# Nanobody edits against an Anopheles AGAP010775-PA-like protein

A loop tyrosine near the N-terminus marks the site studied on this Anopheles AGAP010775-PA-like protein, next to strands rich in aromatic residues. The binder was a 123-residue nanobody. All structures, and all verdicts on whether binding rose, fell or held, were computed rather than measured.

Target sequence: MISVYCEQSAYGGGWIVFQHRFNGEEDFYRNWVDYRDGFGSLDGEFWLGLENLHQLTSSRKHELMIVVIDTRGNYGYAHYDHFVIDDESENFKLKIVGRYEGTARDTLKQRLGDKFTTKDEDNDGWIYGNCAVSWKGAWWYDSCGSSDLNGPYAKSRKQSIAMTWDNFSGRSLTYTRMMIRHVD

Starting nanobody: QVQLQESGGGLVQPGGSLRLSCAASGDISGMAAMGWYRQAPGHQRELVAVKFDDRATLYTESVKGRFTISRDNARKMVYLQMNSLKPEDTAVYYCNAREIIVRRGKVDYYDYWGQGTQVTVSS

Co-folded model of the target and the binder:
């Protein structure tokens, strides 16, 4: 039994939020155990946990909604009509990433089949290093890819390593929300 | 279709305060974002403040610490409290609401704008 943050009104309601970033107060440069089990506070910034995400997405069909907002207030979304990750024995691999619709470019479909990597658990496709260490985040990296919503929260326009969703606006992100909803 | 109407603009001296109000014709609880934009003569419309949810607010740098956005869903109102006003804050201020609805795998996107209210800060 887990406590979850639900979006009951916007986006048609019925969403379970599994990642939320809006002020940079929570440290997202975390180890495997933290990403597996979850961290942060449901009243603030948080990550629900890959084990919980696996249980939810594998038990029933879920759709995925990702919202990003840059420092100018430009709003982008990426919707996938089916989303499943594997269990820990498969390193929470992206098993299903469905049909894309959105304004924030489709960067996640390119990661289909990629495993989750943290700074202490290197499962990426990069033979020369660990993408999570290089980009100070945690994601379904290849070598390393163009999206990482668990990267550092940008404190200035000069910061070169930050949360990113490739080619959305060319500006730093100030808000991210990742959420799933079961499909009836 | 939601209609938005701003009020509370006017003439004020530097250092003064104004409170802008935005009245919505319908329920705003489902809006993905609500905010304020402004446009000075000869300039593009720019973000002032936007509230994305109950935890997340973005302010443009020039107004941080001086302006505060708030949202009252029960009264269908969005407010902008503007303190320590400067001549460069002179502009028409617009209320904005953004609605995103996901139903049966289809995403519908709606963007609502008010008519604007003039704020003039005389030097």
């Amino acid at each position: 039994m887990i406590s979850v943050y639900c979006e009951q009104s916007a986006y048609g309601g019925g969403w379970i939020v599994f990642q939320h970033r809006f002020n940079g107060e929570e440290d997202f440069y975390r180890n495997w155990v933290d990403y597996r089990d979850g961290f942060g506070s449901l009243d603030g910034e948080f990550w629900l946990g890959l084990e919980n995400l696996h249980q939810l997405t594998s038990s029933r069909k879920h759709e995925l909604m990702i919202v990003v907002i840059d420092t100018r207030g430009n709003y982008g979304y990426a919707h996938y009509d089916h989303f499943v990750i594997d269990d820990e024995s498969e390193n929470f691999k992206l098993k299903i990433v469905g049909r894309y619709e959105g304004t924030a470019r489709d960067t996640l479909k390119q990661r289909l089949g990629d495993k989750f990597t943290t700074k202490d658990e290197d499962n990426d496709g990069w033979i020369y290093g660990n993408c999570a260490v290089s980009w100070k985040g945690a994601w379904w990296y290849d070598s390393c890819g163009s999206s990482d919503l668990n990267g550092p929260y940008a404190k200035s326009r000069k910061q070169s390593i930050a949360m990113t969703w490739d080619n959305f606006s060319g500006r730093s992100l100030t808000y991210t929300r990742m959420m799933i909803r079961h499909v009836d | 279709q939601v209609q938005l109407q701003e009020s509370g603009g006017g003439l004020v001296q530097p250092g003064g305060s104004l409170r802008l109000s935005c009245a919505a014709s319908g329920d705003i609880s489902g809006m993905a974002a609500m905010g304020w934009y402004r446009q000075a003569p000869g300039h593009q419309r720019e973000l002032v403040a936007v509230k994305f949810d109950d935890r997340a607010t973005l302010y443009t740098e020039s107004v941080k610490g001086r302006f505060t956005i708030s949202r009252d869903n029960a009264r269908k109102m969005v407010y902008l409290q503007m303190n320590s006003l400067k001549p460069e804050d002179t502009a028409v201020y617009y209320c904005n609401a953004r609605e995103i609805i996901v139903r049966r795998g289809k995403v519908d996107y709606y963007d609502y704008w008010g008519q604007g209210t003039q704020v003039t800060v005389s030097s």

Numbering runs sequentially along each chain, without an antibody scheme. In the starting model, the binder's CDR3 lay along target Tyr11, and its CDR2 faced target His20, Phe22, Tyr175 and Arg177. Every edit was to the binder, and each mutant was compared with the parent sequence, meaning the best design up to that point.

1. Ile100 to Ala, in CDR3, left the calculation indifferent. Isoleucine had rested against target Tyr11 and Tyr75, with a main-chain hydrogen bond to Tyr11, whereas alanine kept only the Tyr11 packing. The pose shifted, and binder Val107 reached target Tyr11 and Met65, perhaps offsetting the losses. The edit was not kept.

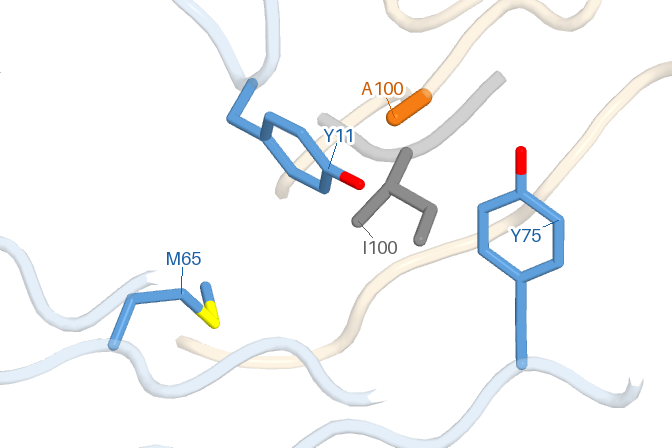
Ile100 to Ala beside target Tyr11, Met65 and Tyr75, with the old side chain gray, the new one orange and target residues blue. Here and below, any dashes link polar atoms that lie close in one sampled model; the text counts only contacts that most of the models share.

2. Ala33 to Ser, Arg55 to Asn, Leu58 to Thr and Val102 to Ile were together strongly disfavored. No reliable binding pose emerged. Ala33 had made no steady contact, but Arg55 had lain against target Tyr5, Phe22 and Asp43, Leu58 against Thr71 and Thr174, and Val102 against Trp15 and His79. No single edit could be blamed.

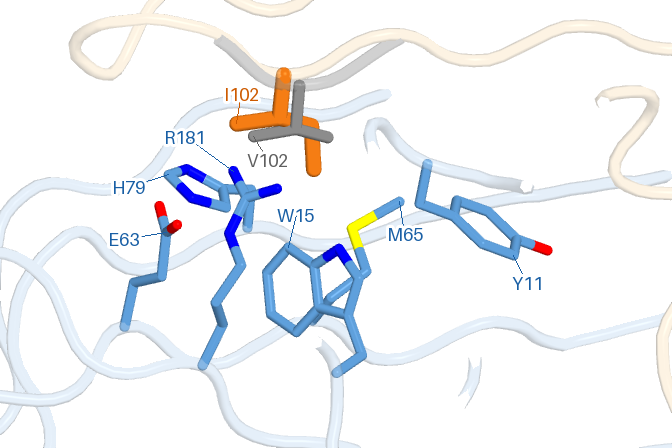
Val102 to Ile, with target Tyr11, Trp15, His79 and Arg181.

3. The calculation disfavored Asp53 to Tyr, in CDR2. Aspartate had hydrogen-bonded to target His20 and Tyr175 and formed a salt bridge with Arg177. Tyrosine bonded to target Ser9 instead, while the binder's framework gained contacts at target Arg72 and Gly73. A bulky, uncharged ring may have suited this polar spot poorly.

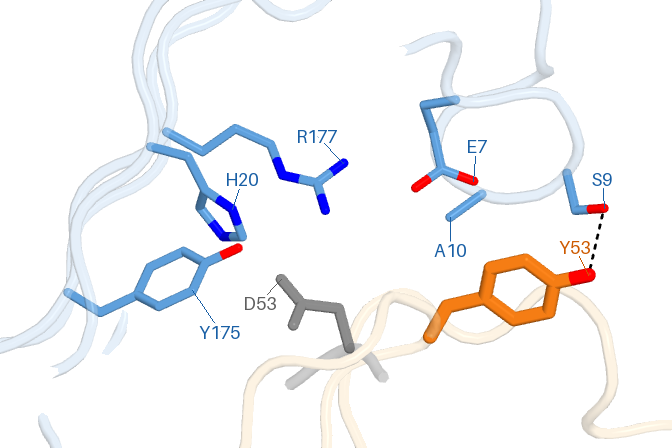
Asp53 to Tyr, with target Ser9, His20, Tyr175 and Arg177.

4. Ile100 to Thr was disfavored. Threonine retained the main-chain bond and packing with target Tyr11 but no longer reached Tyr75. Alanine had lost that ring too, so the difference may be that this more polar replacement brought no compensating contacts elsewhere.

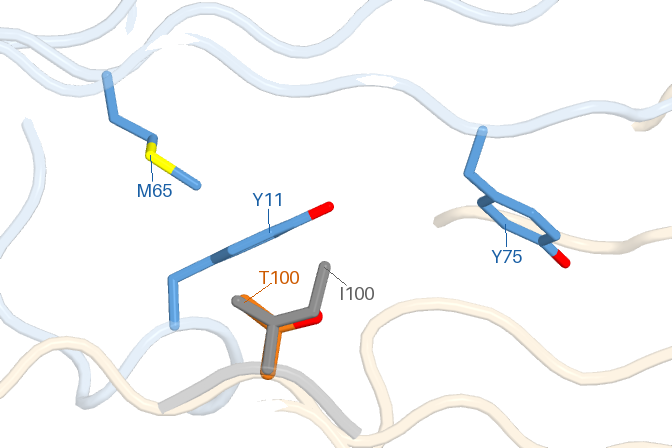
Ile100 to Thr, with target Tyr11, Met65 and Tyr75.

5. Gly30 to Tyr, Asp53 to Glu, Arg55 to Phe and Ile101 to Leu made a mutant that the calculation heavily disfavored. Glu53 kept the salt bridge to target Arg177 and exchanged His20 for Tyr11 as a hydrogen-bond partner. Phe55 settled against target His20 and Phe22 but could not reproduce arginine's bonds to the backbone of Leu42 and Gly44. Binder positions 30 and 101 stayed peripheral, and the cause was not isolated.

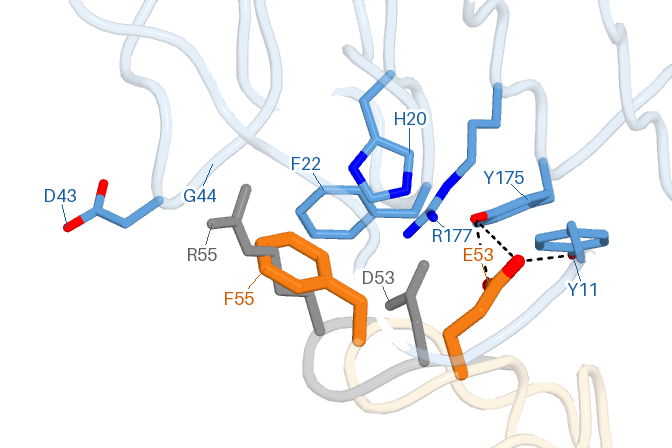
Arg55 to Phe and Asp53 to Glu, with target Tyr11, His20, Phe22 and Arg177.

6. Ile101 to Leu, alone, was neither favored nor disfavored. Either isomer only grazed target Tyr11 and Gly12, so branching probably mattered little at this CDR3 position. A new backbone hydrogen bond from binder Gly105 to target Arg99 brought no evident gain, and the parent sequence stood.

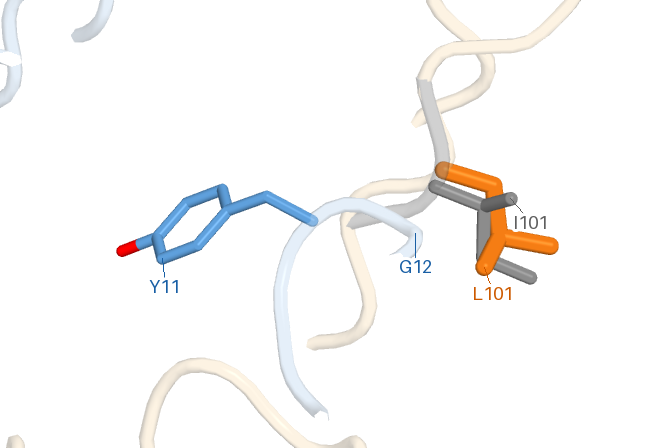
Ile101 to Leu, with target Tyr11 and Gly12.

7. Gly30 to Leu, in CDR1, was also neutral in the calculation. Glycine had skimmed target Ser9, Ala10 and Tyr11, and leucine leaned on Ser9. A small polar residue presumably offered little hydrophobic surface to bury, and the edit was dropped.

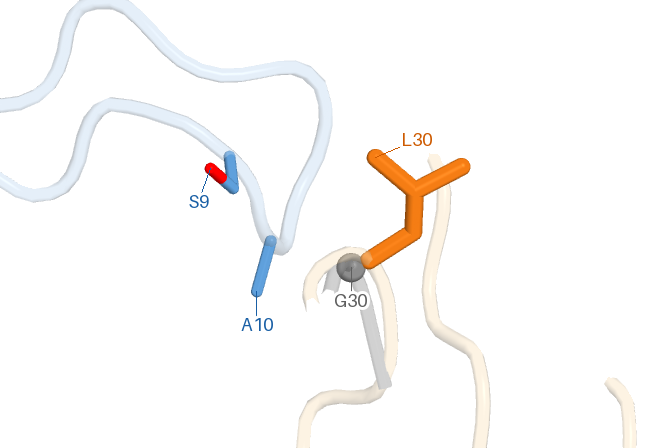
Gly30 to Leu, with target Ser9 and Ala10.

8. Asp53 to Glu, on its own, was favored and became part of the parent sequence. The longer acid gave up target His20, Tyr175 and Arg177, and merely brushed Ser9. In the framework, binder Tyr37 bonded to the backbone of target Gly73, and binder Leu47 paired its main chain with target Arg72. These contacts may have supplied the gain, although the disfavored Tyr53 mutant had engaged the same region.

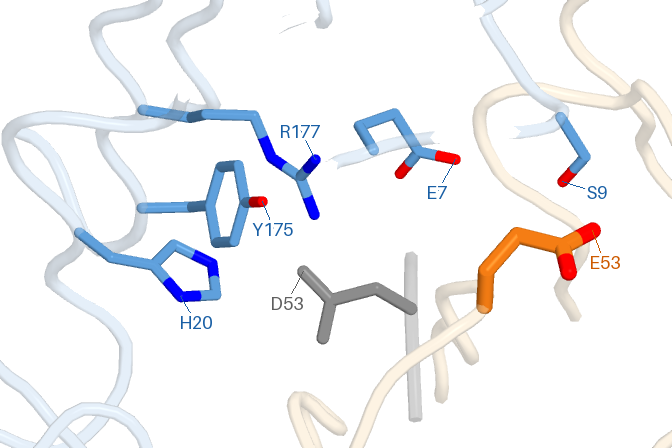
Asp53 to Glu, with target Ser9, His20, Tyr175 and Arg177.

9. Arg55 to Ile, in CDR2, was strongly disfavored. Arginine had by now rested only against target Asp43, while isoleucine met Tyr5, His20 and Phe22. Binder Glu53 gained a salt bridge to target Arg177, but Leu47 lost its pairing with target Arg72. With Glu53 and Asp54 beside it, isoleucine may have reached the aromatic patch at the framework's expense.

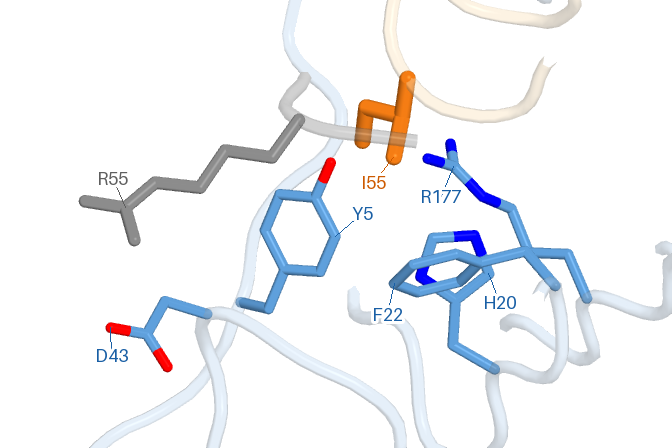
Arg55 to Ile, with target Tyr5, His20, Phe22 and Asp43.

10. The calculation strongly disfavored Asp54 to Arg, Thr57 to Asn, Ile100 to Tyr and Tyr109 to Arg in combination. It found no dependable pose. Asp54 had formed a salt bridge with target Arg177, where an arginine could be repelled. Ile100 and Tyr109 had both covered target Tyr75 and Tyr77, while Thr57 had hardly met Phe22. The separate effects remained unknown.

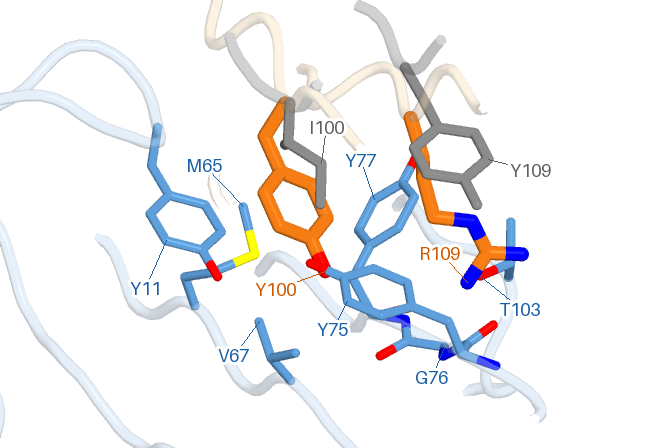
Ile100 to Tyr and Tyr109 to Arg, laid onto the earlier design's pose, with target Tyr11, Tyr75 and Tyr77.

11. Gly105 to Leu, in CDR3, was disfavored. Glycine had made glancing contact with target His79, Arg99 and Glu101, and leucine only with Arg99. These faint contacts explained little, though the loop may have relied on glycine's backbone freedom.

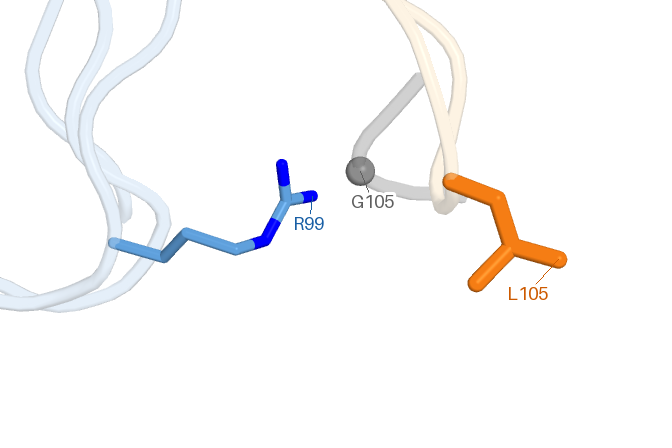
Gly105 to Leu, with target Arg99.

12. Arg98 to Gly, at the base of CDR3, was sharply disfavored by the calculation. Arginine had lain against target Tyr75, and without it no pose could be assigned with confidence. A long cationic side chain suits an aromatic ring, and glycine may also have loosened the loop.

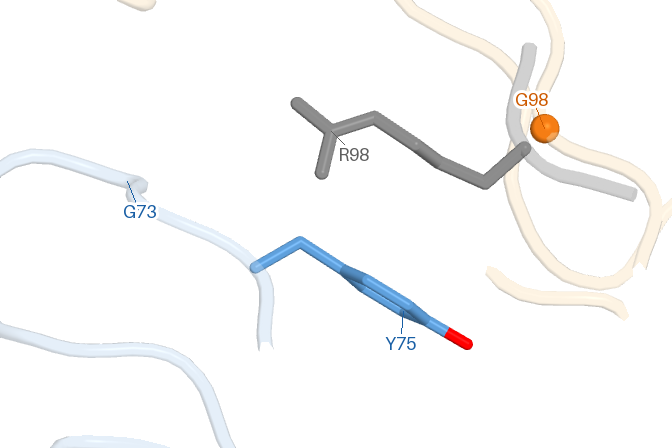
Arg98 to Gly, with target Gly73 and Tyr75.

13. Gly30 to Ser, Glu53 back to Asp, Asp54 to Gly and Arg55 to Ile were jointly favored, giving a new parent sequence. Ser30 stayed peripheral, and Asp53 bonded through its backbone to target Tyr5, though it sat near the like charge of Glu7. Gly54 surrendered the Arg177 salt bridge, and Ile55 took arginine's place against target Asp43. Since isoleucine alone had been strongly disfavored, a smaller, more flexible neighborhood may have accommodated it, but no edit could be credited individually.

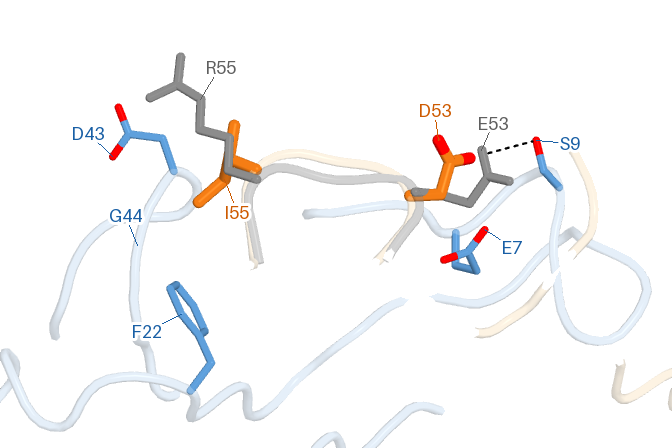
Arg55 to Ile and Glu53 to Asp, with target Glu7, Ser9, Phe22 and Asp43.

14. The calculation favored Phe52 to Val, in CDR2, and it was carried forward. Valine touched target Ile69 and Tyr175 just as the ring had. Binder Asp53 left the vicinity of target Glu7 and regained its hydrogen bonds to His20 and Tyr175, while Ile55 added target Tyr5. The smaller side chain probably let CDR2 seat more closely.

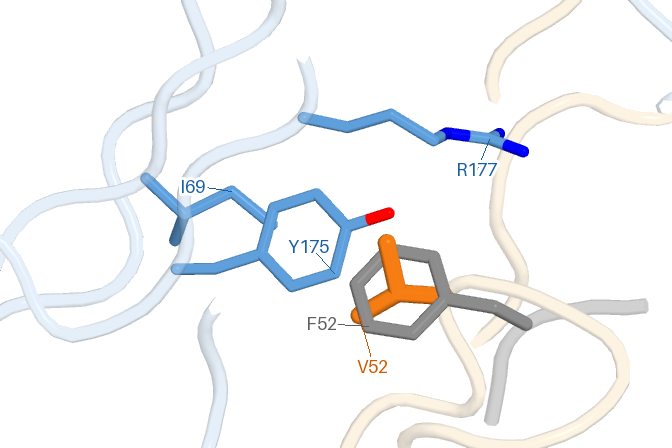
Phe52 to Val, with target Ile69, Tyr175 and Arg177.

15. Ser29 to Thr, Ala32 to Ile, Asp53 to Gly and Ile55 to Thr were disfavored as a set. Thr29 remained marginal, and Ile32 added target Ala10 and Tyr75. However, Gly53 lost the bonds to target His20 and Tyr175, Thr55 gave up most of isoleucine's packing, and binder Val102 lost its main-chain bond to target Tyr11. Any of these losses could have contributed.

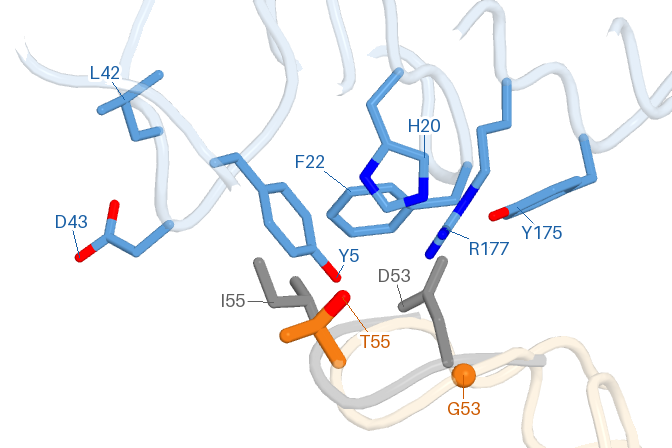
Ile55 to Thr and Asp53 to Gly, with target Tyr5, His20, Phe22 and Tyr175.

16. Ala32 to Phe, in CDR1, was disfavored. The ring extended alanine's contact with target Tyr11 to Tyr75, and binder Asp53 gained a salt bridge to target Arg177. Yet binder Leu47 lost its pairing with target Arg72, and Ile55 left Asp43. As with Ile32, extra bulk may have unsettled contacts elsewhere.

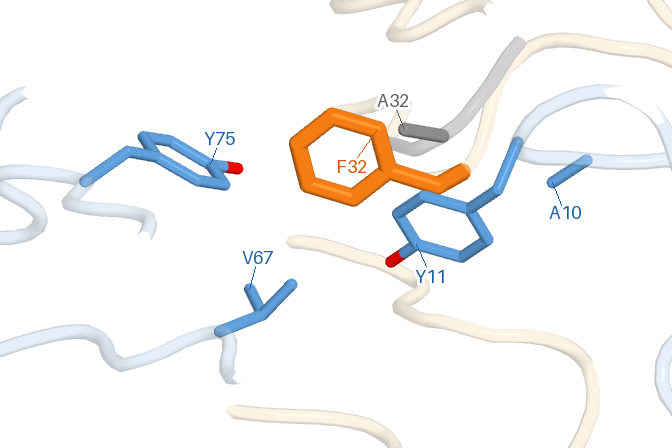
Ala32 to Phe, with target Ala10, Tyr11 and Tyr75.

17. Tyr109 to His, in CDR3, made no clear difference to the calculation. Both rings lay against target Tyr77, suggesting that a smaller aromatic sufficed. Binder Leu58 gained a contact with target Tyr175, but the parent sequence was retained.

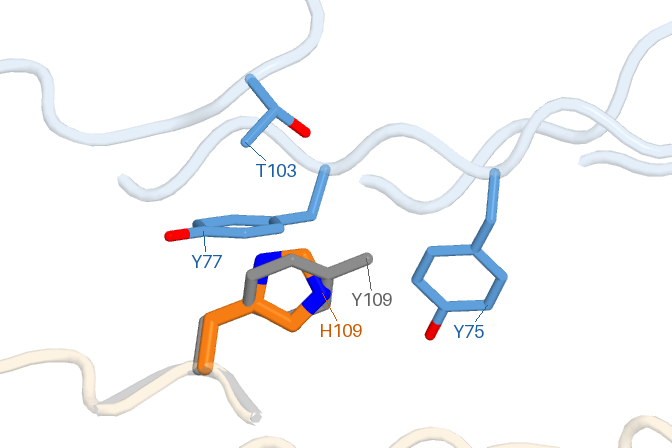
Tyr109 to His, with target Tyr75, Tyr77 and Thr103.

The best design was mutant 14, which the calculation strongly favored over the start and modelled with a confident interface. Its net edits were Gly30 to Ser, Phe52 to Val, Asp54 to Gly and Arg55 to Ile.

Final nanobody: QVQLQESGGGLVQPGGSLRLSCAASGDISSMAAMGWYRQAPGHQRELVAVKVDGIATLYTESVKGRFTISRDNARKMVYLQMNSLKPEDTAVYYCNAREIIVRRGKVDYYDYWGQGTQVTVSS

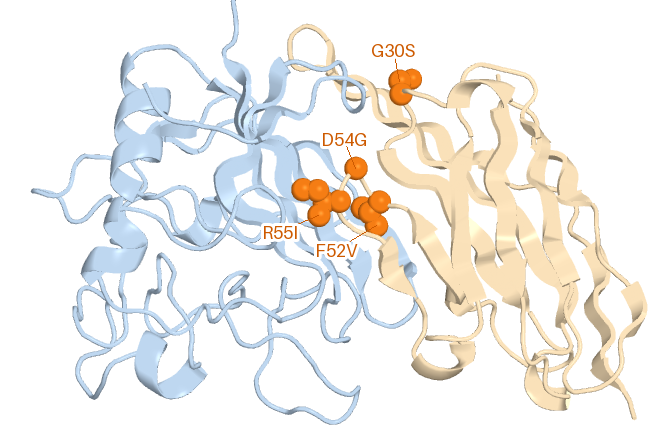
The whole final complex, with the target pale blue, the binder pale orange and side chains that differ from the start as orange spheres.

For this target, the predictions favor a CDR3 that pairs its main chain with target Tyr11 through binder Ile100 and Val102, and covers the nearby aromatics with hydrophobic side chains. Binder Arg98 belongs against target Tyr75, and position 109 can offer either tyrosine or histidine to Tyr77. In CDR2, they favor a compact hydrophobe at 52 against target Ile69 and Tyr175, and an acid at 53, which as aspartate bonds to His20 and Tyr175. Isoleucine at 55 fits target Tyr5, His20 and Phe22, but was favored only alongside Ser30, Asp53 and Gly54. Framework Tyr37 and Leu47 complete the modelled interface at target Arg72 and Gly73.

The predictions argue against bulk at binder positions 32, 53 and 105, threonine at 100, and removing the Arg98 side chain. They also caution against pursuing a salt bridge to target Arg177 for its own sake, since several disfavored mutants had one and the best design did not.